# Side-chain requirements of a minibinder against a sigma-70 family factor

The target, a sigma-70 family RNA polymerase sigma factor from Ignavibacteriota (possibly a single domain of it), had the sequence: MMNDAVAFGKLIQNYRVQLYSYLHRLCGDRMTAEDLFQETLIKVWKGFKSYNERNKFSSWLFSIAHNVAVDSIRKESAKNIVHSFEDVQTIAGDNNPHKAFVEKETNELVMAAVSTLSEKQKQVFLLRQHSGMTFKEISKATNQPLNTVLGHMHYAVSGIRKKLSKEYG

The starting design, an 82-residue minibinder, had the sequence: MSKAKKKAKAKAGLPFDERVDLLLSDNIFLLLKLAINPNSPSFKEARKRFKEELKQDPELRKYWEKMAKKFGWDDIKKMIKE

Here is the predicted structure of the unmutated complex.
């Protein structure tokens, strides 16, 4: 019989790169992303025994990751710690499995544009793109009405398109 | 049943918000690529699929026309009219 630690390790390996890429792109800082990644794994591990496949595992995993990241941002704001979002973050050094459905050049431009979005727009866009969550699942995970989540996604797409057009043209 | 055919069947039975979700998710990089280079040959088939999905779903077509007008997406407006 495979013990819970071995089963958990095998399951997490399927999502490790996606999860880290999500956290890194959300917070814009490698060291913060590593800390959030570790905290997420601890929380997922603690809940793993009670996880019974009622929800899609990726949705459950990324919901926890989202809440960990949001709590971290809130704590930093309360301490008057401000992350620099002025610099466009490159994807260099990212262990992402390389953009299954996006050309390399386009993905680099898109992710640079994502770093300039509002926090709520960035959260919704990145969750949808990395986690496979539906807008209903994102609504629940972020505690926002569905129409608000859809709005954030459309404003995110609009903002990205504007940034790409400005830099390209 | 092929993966593409199974996916299309699932879309037809979904609530409107979920159909919006799937169309956007399936075409996000097309929408962004058009902002950079509308004539790229690597997205020809994706453009055709996007247009066909809107033809088959009038409610979704109206929604995307409204969004394209709201955000000034002239390229999307032209594609929908074709």
């Amino acid at each position: 019989m495979m013990n819970d630690a071995v089963a958990f390790g095998k399951l997490i390996q399927n999502y490790r790169v996606q999860l880290y890429s999500y956290l890194h792109r959300l917070c814009g800082d490698r060291m913060t992303a590593e800390d959030l990644f570790q905290e997420t794994l601890i929380k997922v591990w603690k809940g793993f025994k009670s996880y019974n496949e009622r929800n899609k595992f990726s949705s459950w995993l990324f919901s926890i990751a989202h809440n960990v990241a949001v709590d971290s941002i809130r704590k930093e704001s309360a301490k008057n710690i401000v992350h620099s979002f002025e610099d466009v973050q490159t994807i260099a050094g990212d262990n992402n499995p390389h953009k299954a459905f996006v050309e390399k050049e386009t993905n680099e431009l898109v992710m640079a544009a994502v770093s300039t979005l509002s926090e709520k727009q960035k959260q919704v866009f990145l969750l949808r793109q990395h986690s496979g969550m539906t807008f209903k699942e994102i609504s629940k995970a972020t505690n926002q009405p569905l129409n608000t989540v859809l709005g954030h996604m459309h404003y995110a797409v609009s903002g990205i398109r504007k940034k790409l057009s400005k830099e390209y043209g | 049943m092929s993966k593409a055919k199974k996916k299309a069947k699932a879309k037809a039975g979904l609530p409107f918000d979920e159909r919006v979700d799937l169309l956007l998710s399936d075409n996000i990089f097309l929408l962004l690529k058009l902002a950079i280079n509308p004539n790229s040959p690597s997205f020809k088939e994706a453009r055709k699929r996007f247009k066909e999905e809107l033809k088959q779903d009038p409610e979704l077509r109206k929604y995307w026309e409204k969004m394209a007008k709201k955000f000034g997406w002239d390229d999307i407006k032209k594609m929908i009219k074709e």

The site was largely helical. Its hydrophobic surface ran from Phe135 and Leu150 through Met153 and Val157 to Ile160, Leu164 and Tyr168, bordered by His154 and the basic Arg128, Lys136 and Arg161. The binder laid its second helix along this surface, while its fourth helix and the following residues covered His154 to Arg161. Throughout, residues numbered above 100 belong to the target and all others to the binder.

All structures and binding outcomes were computed predictions, and none was measured in an assay. Each candidate was built from, and compared with, the baseline, meaning the best design up to that point.

## 1. Glu18 to Gln and Leu32 to His

With these swaps in place, the target was predicted to be engaged far worse than by the baseline. Glu18 had formed a salt bridge with Lys136, and Leu32 had rested against Ile160. The candidate could not be placed reliably on the target. Removing a complementary charge and bringing a polar ring to a hydrophobic contact were both plausible causes. The starting design remained the baseline.

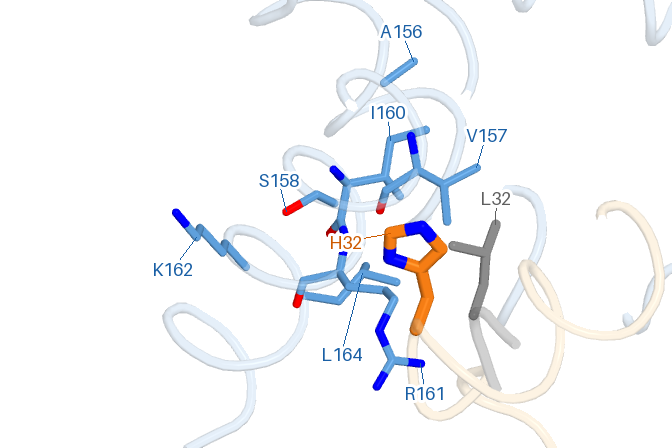
Leu32 to His, overlaid on the earlier pose near Val157, Ile160 and Arg161, with the old side chain gray, the new one orange and target residues blue. These views use one predicted model apiece and draw its polar contacts as dashes; some don't hold up in repeat predictions, and the text doesn't count them.

## 2. Asp21 to Met and Phe29 to Val

Relative to the baseline, this pair greatly weakened the predicted association, and it was dropped. Asp21 had lain against Phe135 and hydrogen-bonded to its backbone, whereas Phe29 had no persistent target contact. No dependable pose emerged. Suspicion fell on methionine, which is longer than aspartate and a poor hydrogen-bond partner, although the swaps were not separated.

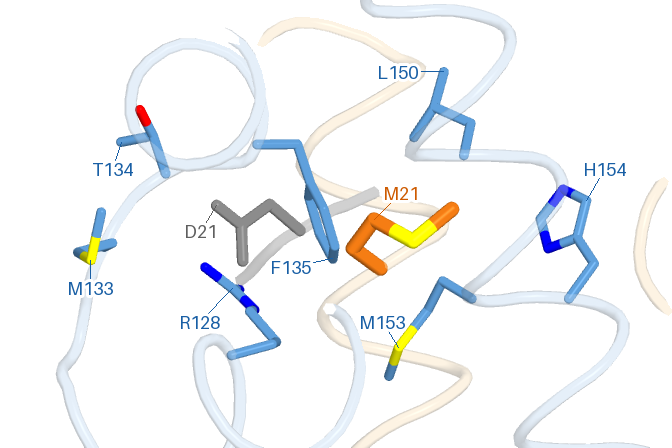
Asp21 to Met, with Arg128, Thr134 and Phe135 of the target.

## 3. Phe29 to Thr, Leu31 to Phe and Ile36 to Phe

With these swaps, the predicted affinity fell, and none was kept. Position 29 had lacked a stable contact, Leu31 had bonded to Arg161 through its backbone, and Ile36 had fitted against Leu164 and Tyr168. The new arrangement was uncertain, so crowding by the added aromatic rings was only a conjecture.

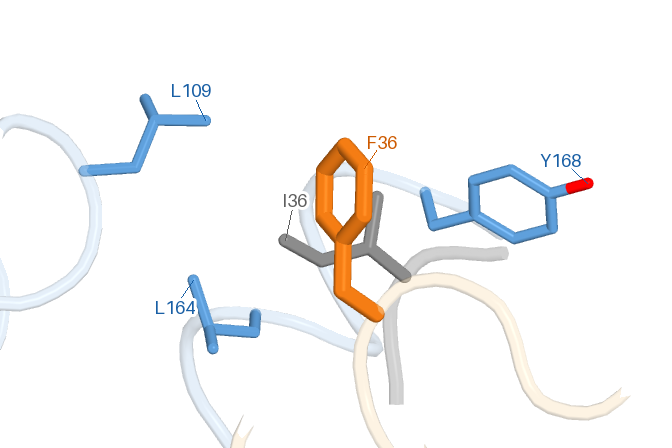
Ile36 to Phe, with Leu109, Leu164 and Tyr168 of the target.

## 4. Leu24 to Phe and Ser25 to Asn

The binder with these swaps was a stronger predicted hit and became the baseline. Phe24 met the same partners as the leucine, Phe135, Met153 and His154, and its broader ring may have filled the space among them more completely. Asn25 only brushed Arg128, to which the serine had hydrogen-bonded. However, Asp21 gained a backbone hydrogen bond to Arg128 and contact with Thr134, and Lys33 reached Thr106. The gain could be assigned only to the pair.

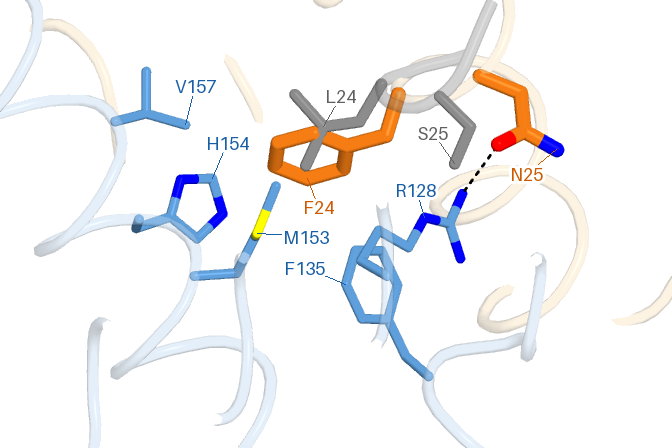
Leu24 to Phe and Ser25 to Asn, with Arg128, Phe135, Met153 and His154 of the target.

## 5. Leu34 to Met and Phe43 to Leu

Benchmarked against the baseline, this variant ranked higher for predicted binding, and both swaps were carried forward. Position 34 grazed Arg161 before and after, and position 43, in the third helix, stayed off the interface. Ile28 gained contact with Gln129, but the contacts otherwise left the improvement unexplained.

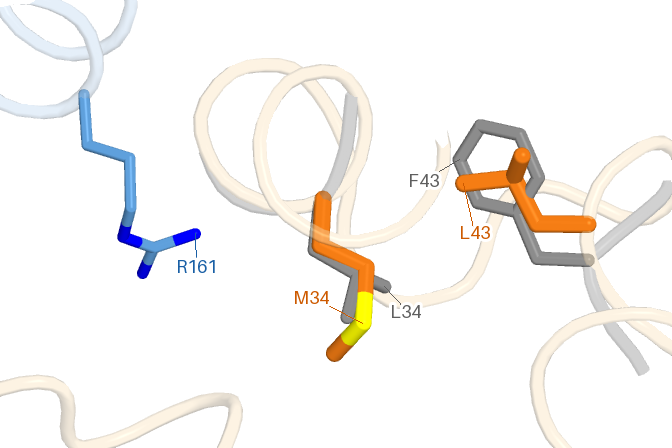
Leu34 to Met and Phe43 to Leu, with Arg161 of the target.

## 6. Asp17 to His and Asp21 to Ile

In simulations of the complex, this variant bound far less favorably than the baseline, and it was discarded. His17 lost the aspartate's salt bridge with Lys136 and kept only marginal contact with Leu146. Ile21 lay against Phe135 and Leu150, but gave up the salt bridge and hydrogen bond with Arg128 and the bond to the Phe135 backbone. New contacts elsewhere, including Phe24 with Val157 and Asn25 with Arg128, did not compensate. A bulkier, branched residue at 21 may have suited this polar edge poorly.

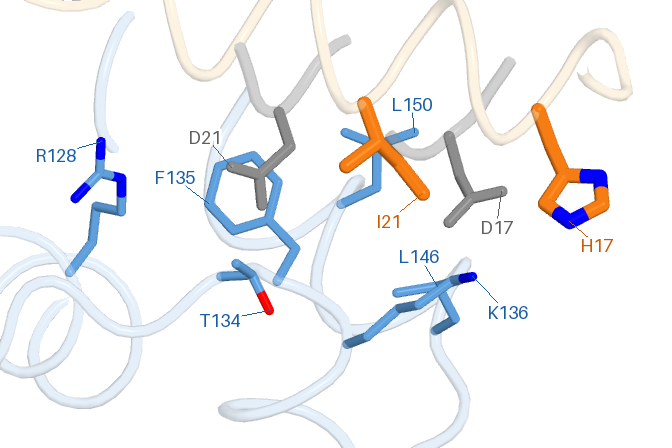
Asp21 to Ile and Asp17 to His, with Arg128, Phe135, Lys136 and Leu146 of the target.

## 7. Asn25 to Asp and Phe71 to Leu

With this pair in place, the modelled target was engaged far worse than by the baseline, which was retained. Asn25 had made little contact with Arg128, while Phe71, in the fourth helix, had covered His154, Tyr155 and Ser158. The candidate had no trustworthy pose. An acid near an arginine might have seemed favorable, so the loss of the aromatic face was an appealing, though unproven, explanation.

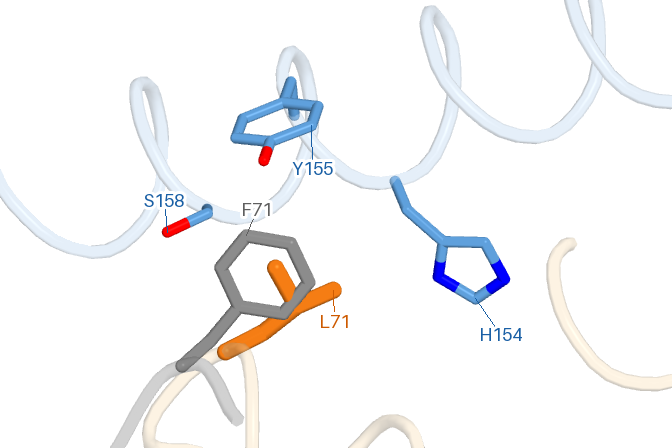
Phe71 to Leu, overlaid on the earlier pose, with His154, Tyr155 and Ser158 of the target.

## 8. Asp21 to Gln and Ile28 to Glu

These swaps sharply weakened the computed association relative to the baseline and were not adopted. Gln21 hydrogen-bonded to the backbone of Phe135 and Lys136 but lost Arg128 and Thr134. Glu28 lay against Met153, where the isoleucine had touched Gln129. Asn25 gained a bond to Arg128, and Asp17 lost its salt bridge with Lys136. A carboxylate on a hydrophobic surface probably paid a desolvation cost, and the longer residue at 21 may have added to the loss.

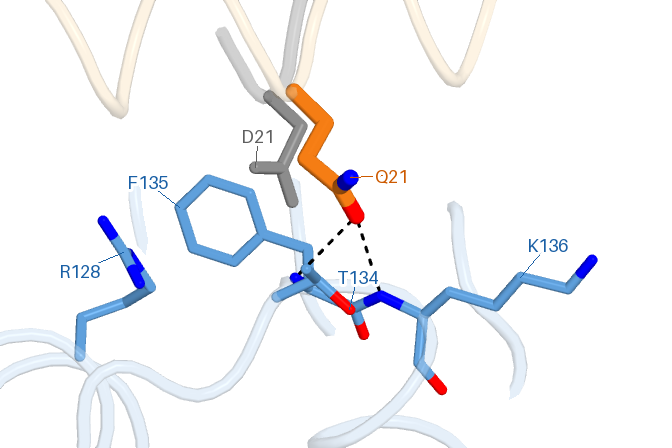
Asp21 to Gln, with Arg128, Thr134, Phe135 and Lys136 of the target.

## 9. Asp17 to Leu, Phe29 to Pro and Ile76 to Val

With these swaps, the predicted affinity rose, and the candidate became the baseline. Leu17 exchanged the salt bridge with Lys136 for packing across Leu146 and Asn147. Pro29 shed the phenylalanine's faint contacts, and Val76 drew back from Arg161. Glu18 gained packing with Lys136 and Val20 with Leu150, while Asp21 traded its bonds to Arg128 for one to the Lys136 backbone, and Ile28 left Gln129. Closer hydrophobic seating of this end of the helix may have outweighed the lost salt bridges, though no swap was tested alone.

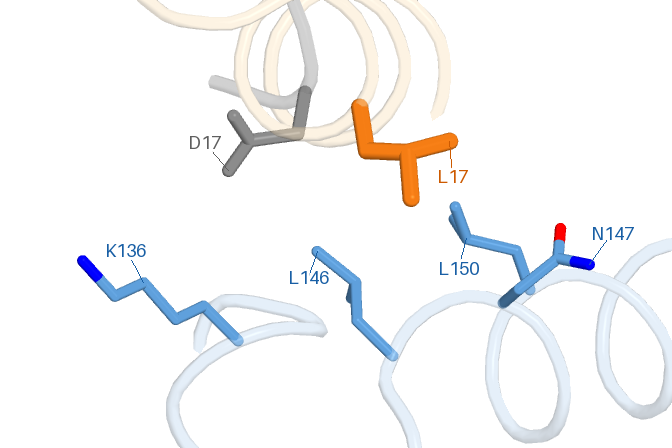
Asp17 to Leu, with Lys136, Leu146, Asn147 and Leu150 of the target.

## 10. Ile28 to Thr and Arg49 to Gln

The binder with this pair was a far weaker predicted hit than the baseline and was set aside. Ile28 had by now settled against Arg128, Phe135 and Met153, whereas Arg49, in the third helix, had no lasting target contact. The complex could not be modelled with confidence. Threonine keeps isoleucine's branching but is smaller and carries a hydroxyl, which probably suited this largely nonpolar spot poorly.

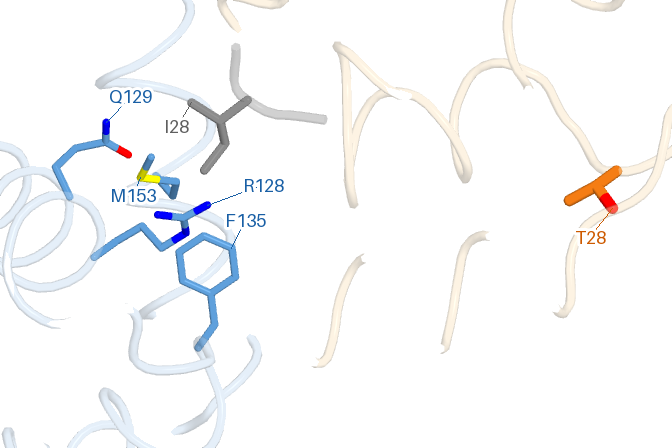
Ile28 to Thr, overlaid on the earlier pose, with Arg128, Phe135 and Met153 of the target.

## 11. Pro41 to Glu and Arg49 to Gln

Benchmarked against the baseline, this variant ranked about equally for predicted binding, so the baseline stood. Neither third-helix position held a contact with the target before or after. The apparent tolerance of Gln49 pointed to Thr28 as the likely cause of the loss in candidate 10.

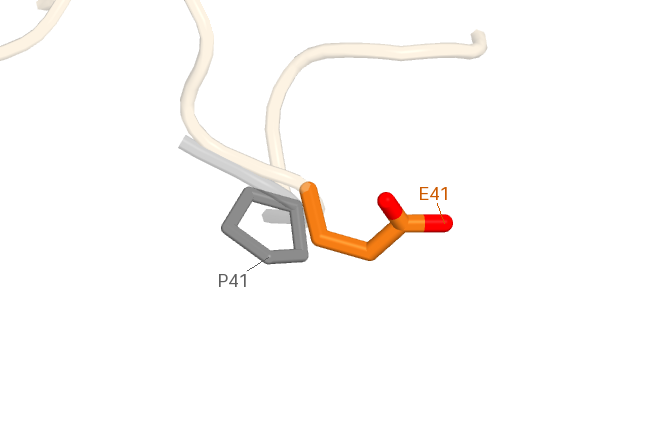
Pro41 to Glu, with no target residue near enough to be drawn.

## 12. Asp21 to Ala and Trp73 to Met

In simulations, this variant bound about as favorably as the baseline and did not replace it. Ala21 still touched Phe135 but lost Thr134 and the hydrogen bonds to the target backbone. Met73, in a loop, kept only Arg161 of the tryptophan's partners, giving up Val157 and Ser158. Leu32 picked up Val157, and Asn25 lost some bonding to Arg128 and Met133. Since methionine, isoleucine and glutamine at 21 had all accompanied large losses, small size may have mattered more there than charge or hydrogen bonding.

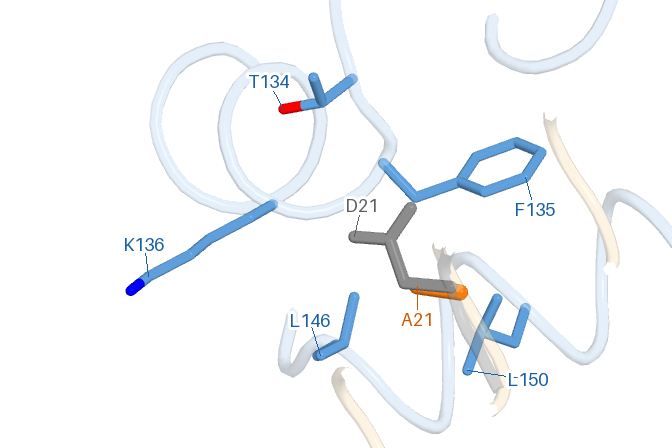
Asp21 to Ala, with Thr134, Phe135 and Lys136 of the target.

## 13. Asn25 to Leu and Ile36 to Val

With these swaps in place, the target was predicted to be engaged worse than by the baseline, and both were dropped. In this baseline, Asn25 had hydrogen-bonded to Arg128 and the Met133 backbone and packed against Arg128 and Phe135. Leu25 kept only the packing on Arg128, while Val36 retained both Leu164 and Tyr168. Asp21 swung from the Lys136 backbone back to Arg128 and Leu32 reached Val110, but Glu18 lost packing with Lys136 and Phe24 with Val157. The missing amide at 25 seemed the likelier cause.

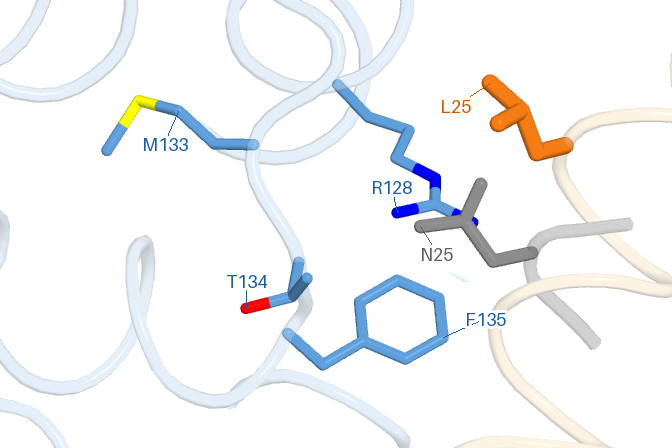
Asn25 to Leu, with Arg128, Met133 and Phe135 of the target.

## 14. Glu18 to Ser and Leu32 to Phe

Relative to the baseline, this pair greatly weakened the modelled association, and it was not kept. Glu18 had packed and paired its charge with Lys136, and Leu32 had contacted Ile160. No reliable pose was found. As in candidate 1, the acid at 18 disappeared just as a ring entered at 32, so either change could have been responsible.

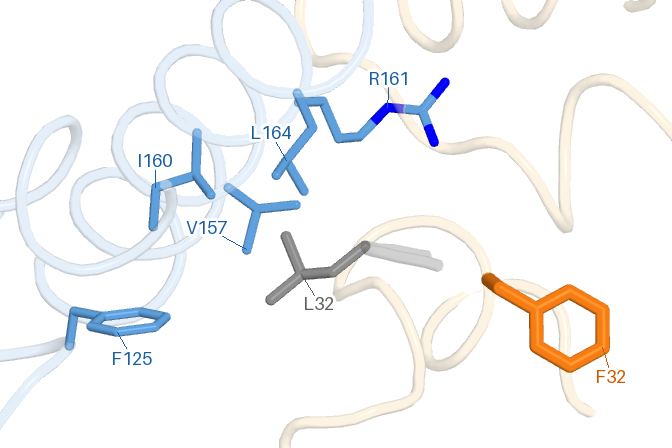
Leu32 to Phe, overlaid on the earlier pose, with Val157, Ile160 and Leu164 of the target.

## 15. Val20 to Ala and Met34 to Phe

With these swaps, the expected affinity fell steeply, leaving the baseline unchanged. Val20 had sat against Leu150, and Met34 had only skimmed Arg161. The candidate's placement was uncertain. Alanine may have been too short to cover Leu150, or the rigid ring at 34 may have disturbed the binder's own packing.

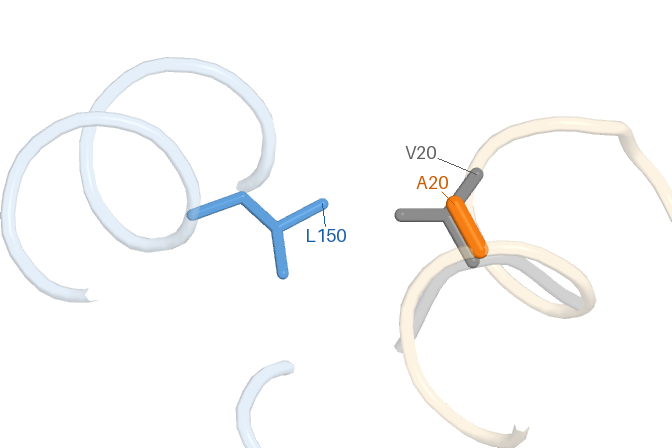
Val20 to Ala, with Leu150 of the target.

## 16. Ile28 to Thr, Lys33 to Ala and Arg49 to Gln

The binder with these swaps was a much weaker predicted hit than the baseline and was discarded. Of the original residues, only Ile28 had held the target steadily, at Arg128, Phe135 and Met153. Again no credible pose was obtained. Ala33 thus failed to rescue the swaps of candidate 10, reinforcing the inference that position 28 needed a hydrophobic side chain.

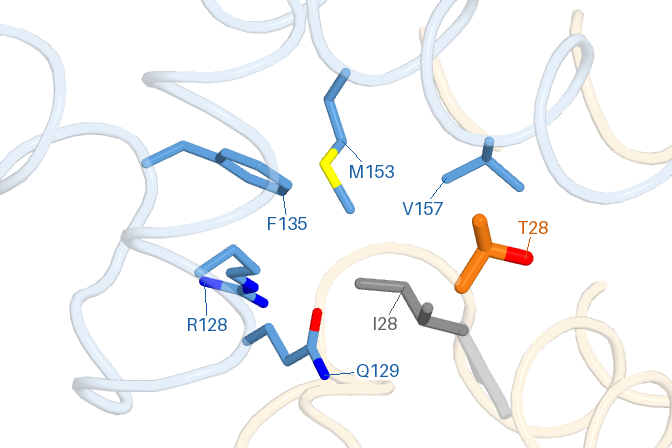
Ile28 to Thr, with Arg128, Phe135, Met153 and Val157 of the target.

## 17. Ile36 to Phe and Phe71 to Gln

Benchmarked against the baseline, this variant ranked far lower for predicted binding and was not adopted. Ile36 had contacted Leu164 and Tyr168, and Phe71 had spanned His154, Tyr155 and Ser158. The new complex was too uncertain to interpret. Adding a ring at 36 and removing one at 71 had each accompanied an earlier loss, and either could have contributed here.

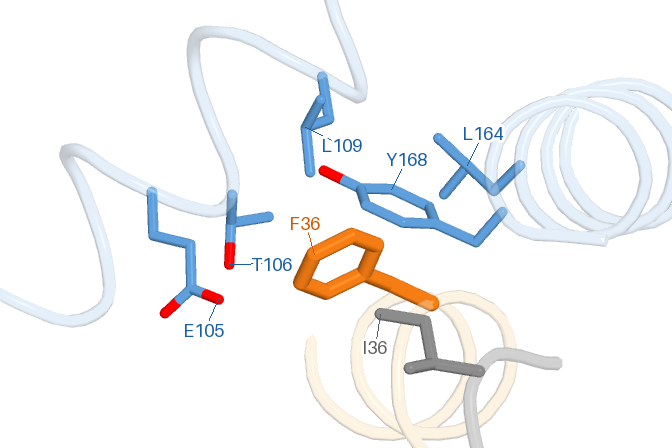
Ile36 to Phe, with Leu109, Leu164 and Tyr168 of the target.

## The resulting design

Candidate 9 was the best overall, with a confidently modelled interface and far better predicted binding than the start. It carried Leu17, Phe24, Asn25, Pro29, Met34, Leu43 and Val76.

Its sequence was: MSKAKKKAKAKAGLPFLERVDLLFNDNIPLLLKMAINPNSPSLKEARKRFKEELKQDPELRKYWEKMAKKFGWDDVKKMIKE

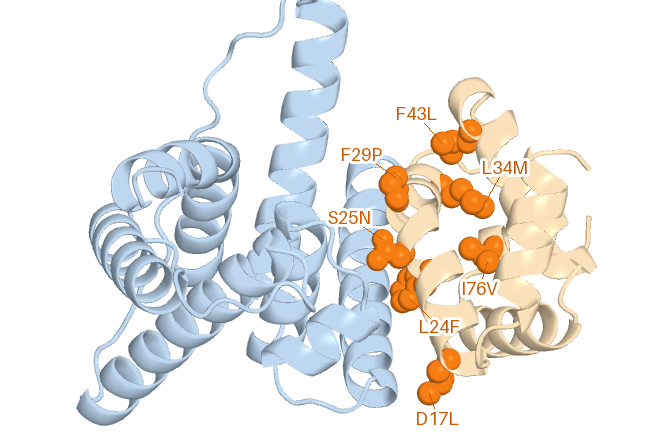
The whole final complex, with the target pale blue, the binder pale orange and side chains differing from the start as orange spheres.

## What the target asked of a binder

Because swaps always came in groups, these preferences were inferences. The predictions favored a hydrophobic stripe along the second helix: leucine at 17 against Leu146, valine at 20 against Leu150, phenylalanine at 24 among Phe135, Met153, His154 and Val157, and isoleucine at 28 against Phe135 and Met153. Aliphatic residues at 32 and 36 continued it over Ile160, Leu164 and Tyr168.

Along the polar edge, they favored glutamate at 18 for Lys136, a small residue at 21 beside Phe135, and asparagine at 25 for Arg128 and the Met133 backbone. Phenylalanine was preferred at 71, where it joined Tyr63, Trp64 and Met67 around His154. Asp75, never varied, paired with Arg161, while positions 41, 49 and 73 tolerated the swaps tried.

The predictions argued against polar residues at 28, larger residues at 21, rings at 32 or 36, shortening Val20, and replacing Glu18, Asn25 or Phe71.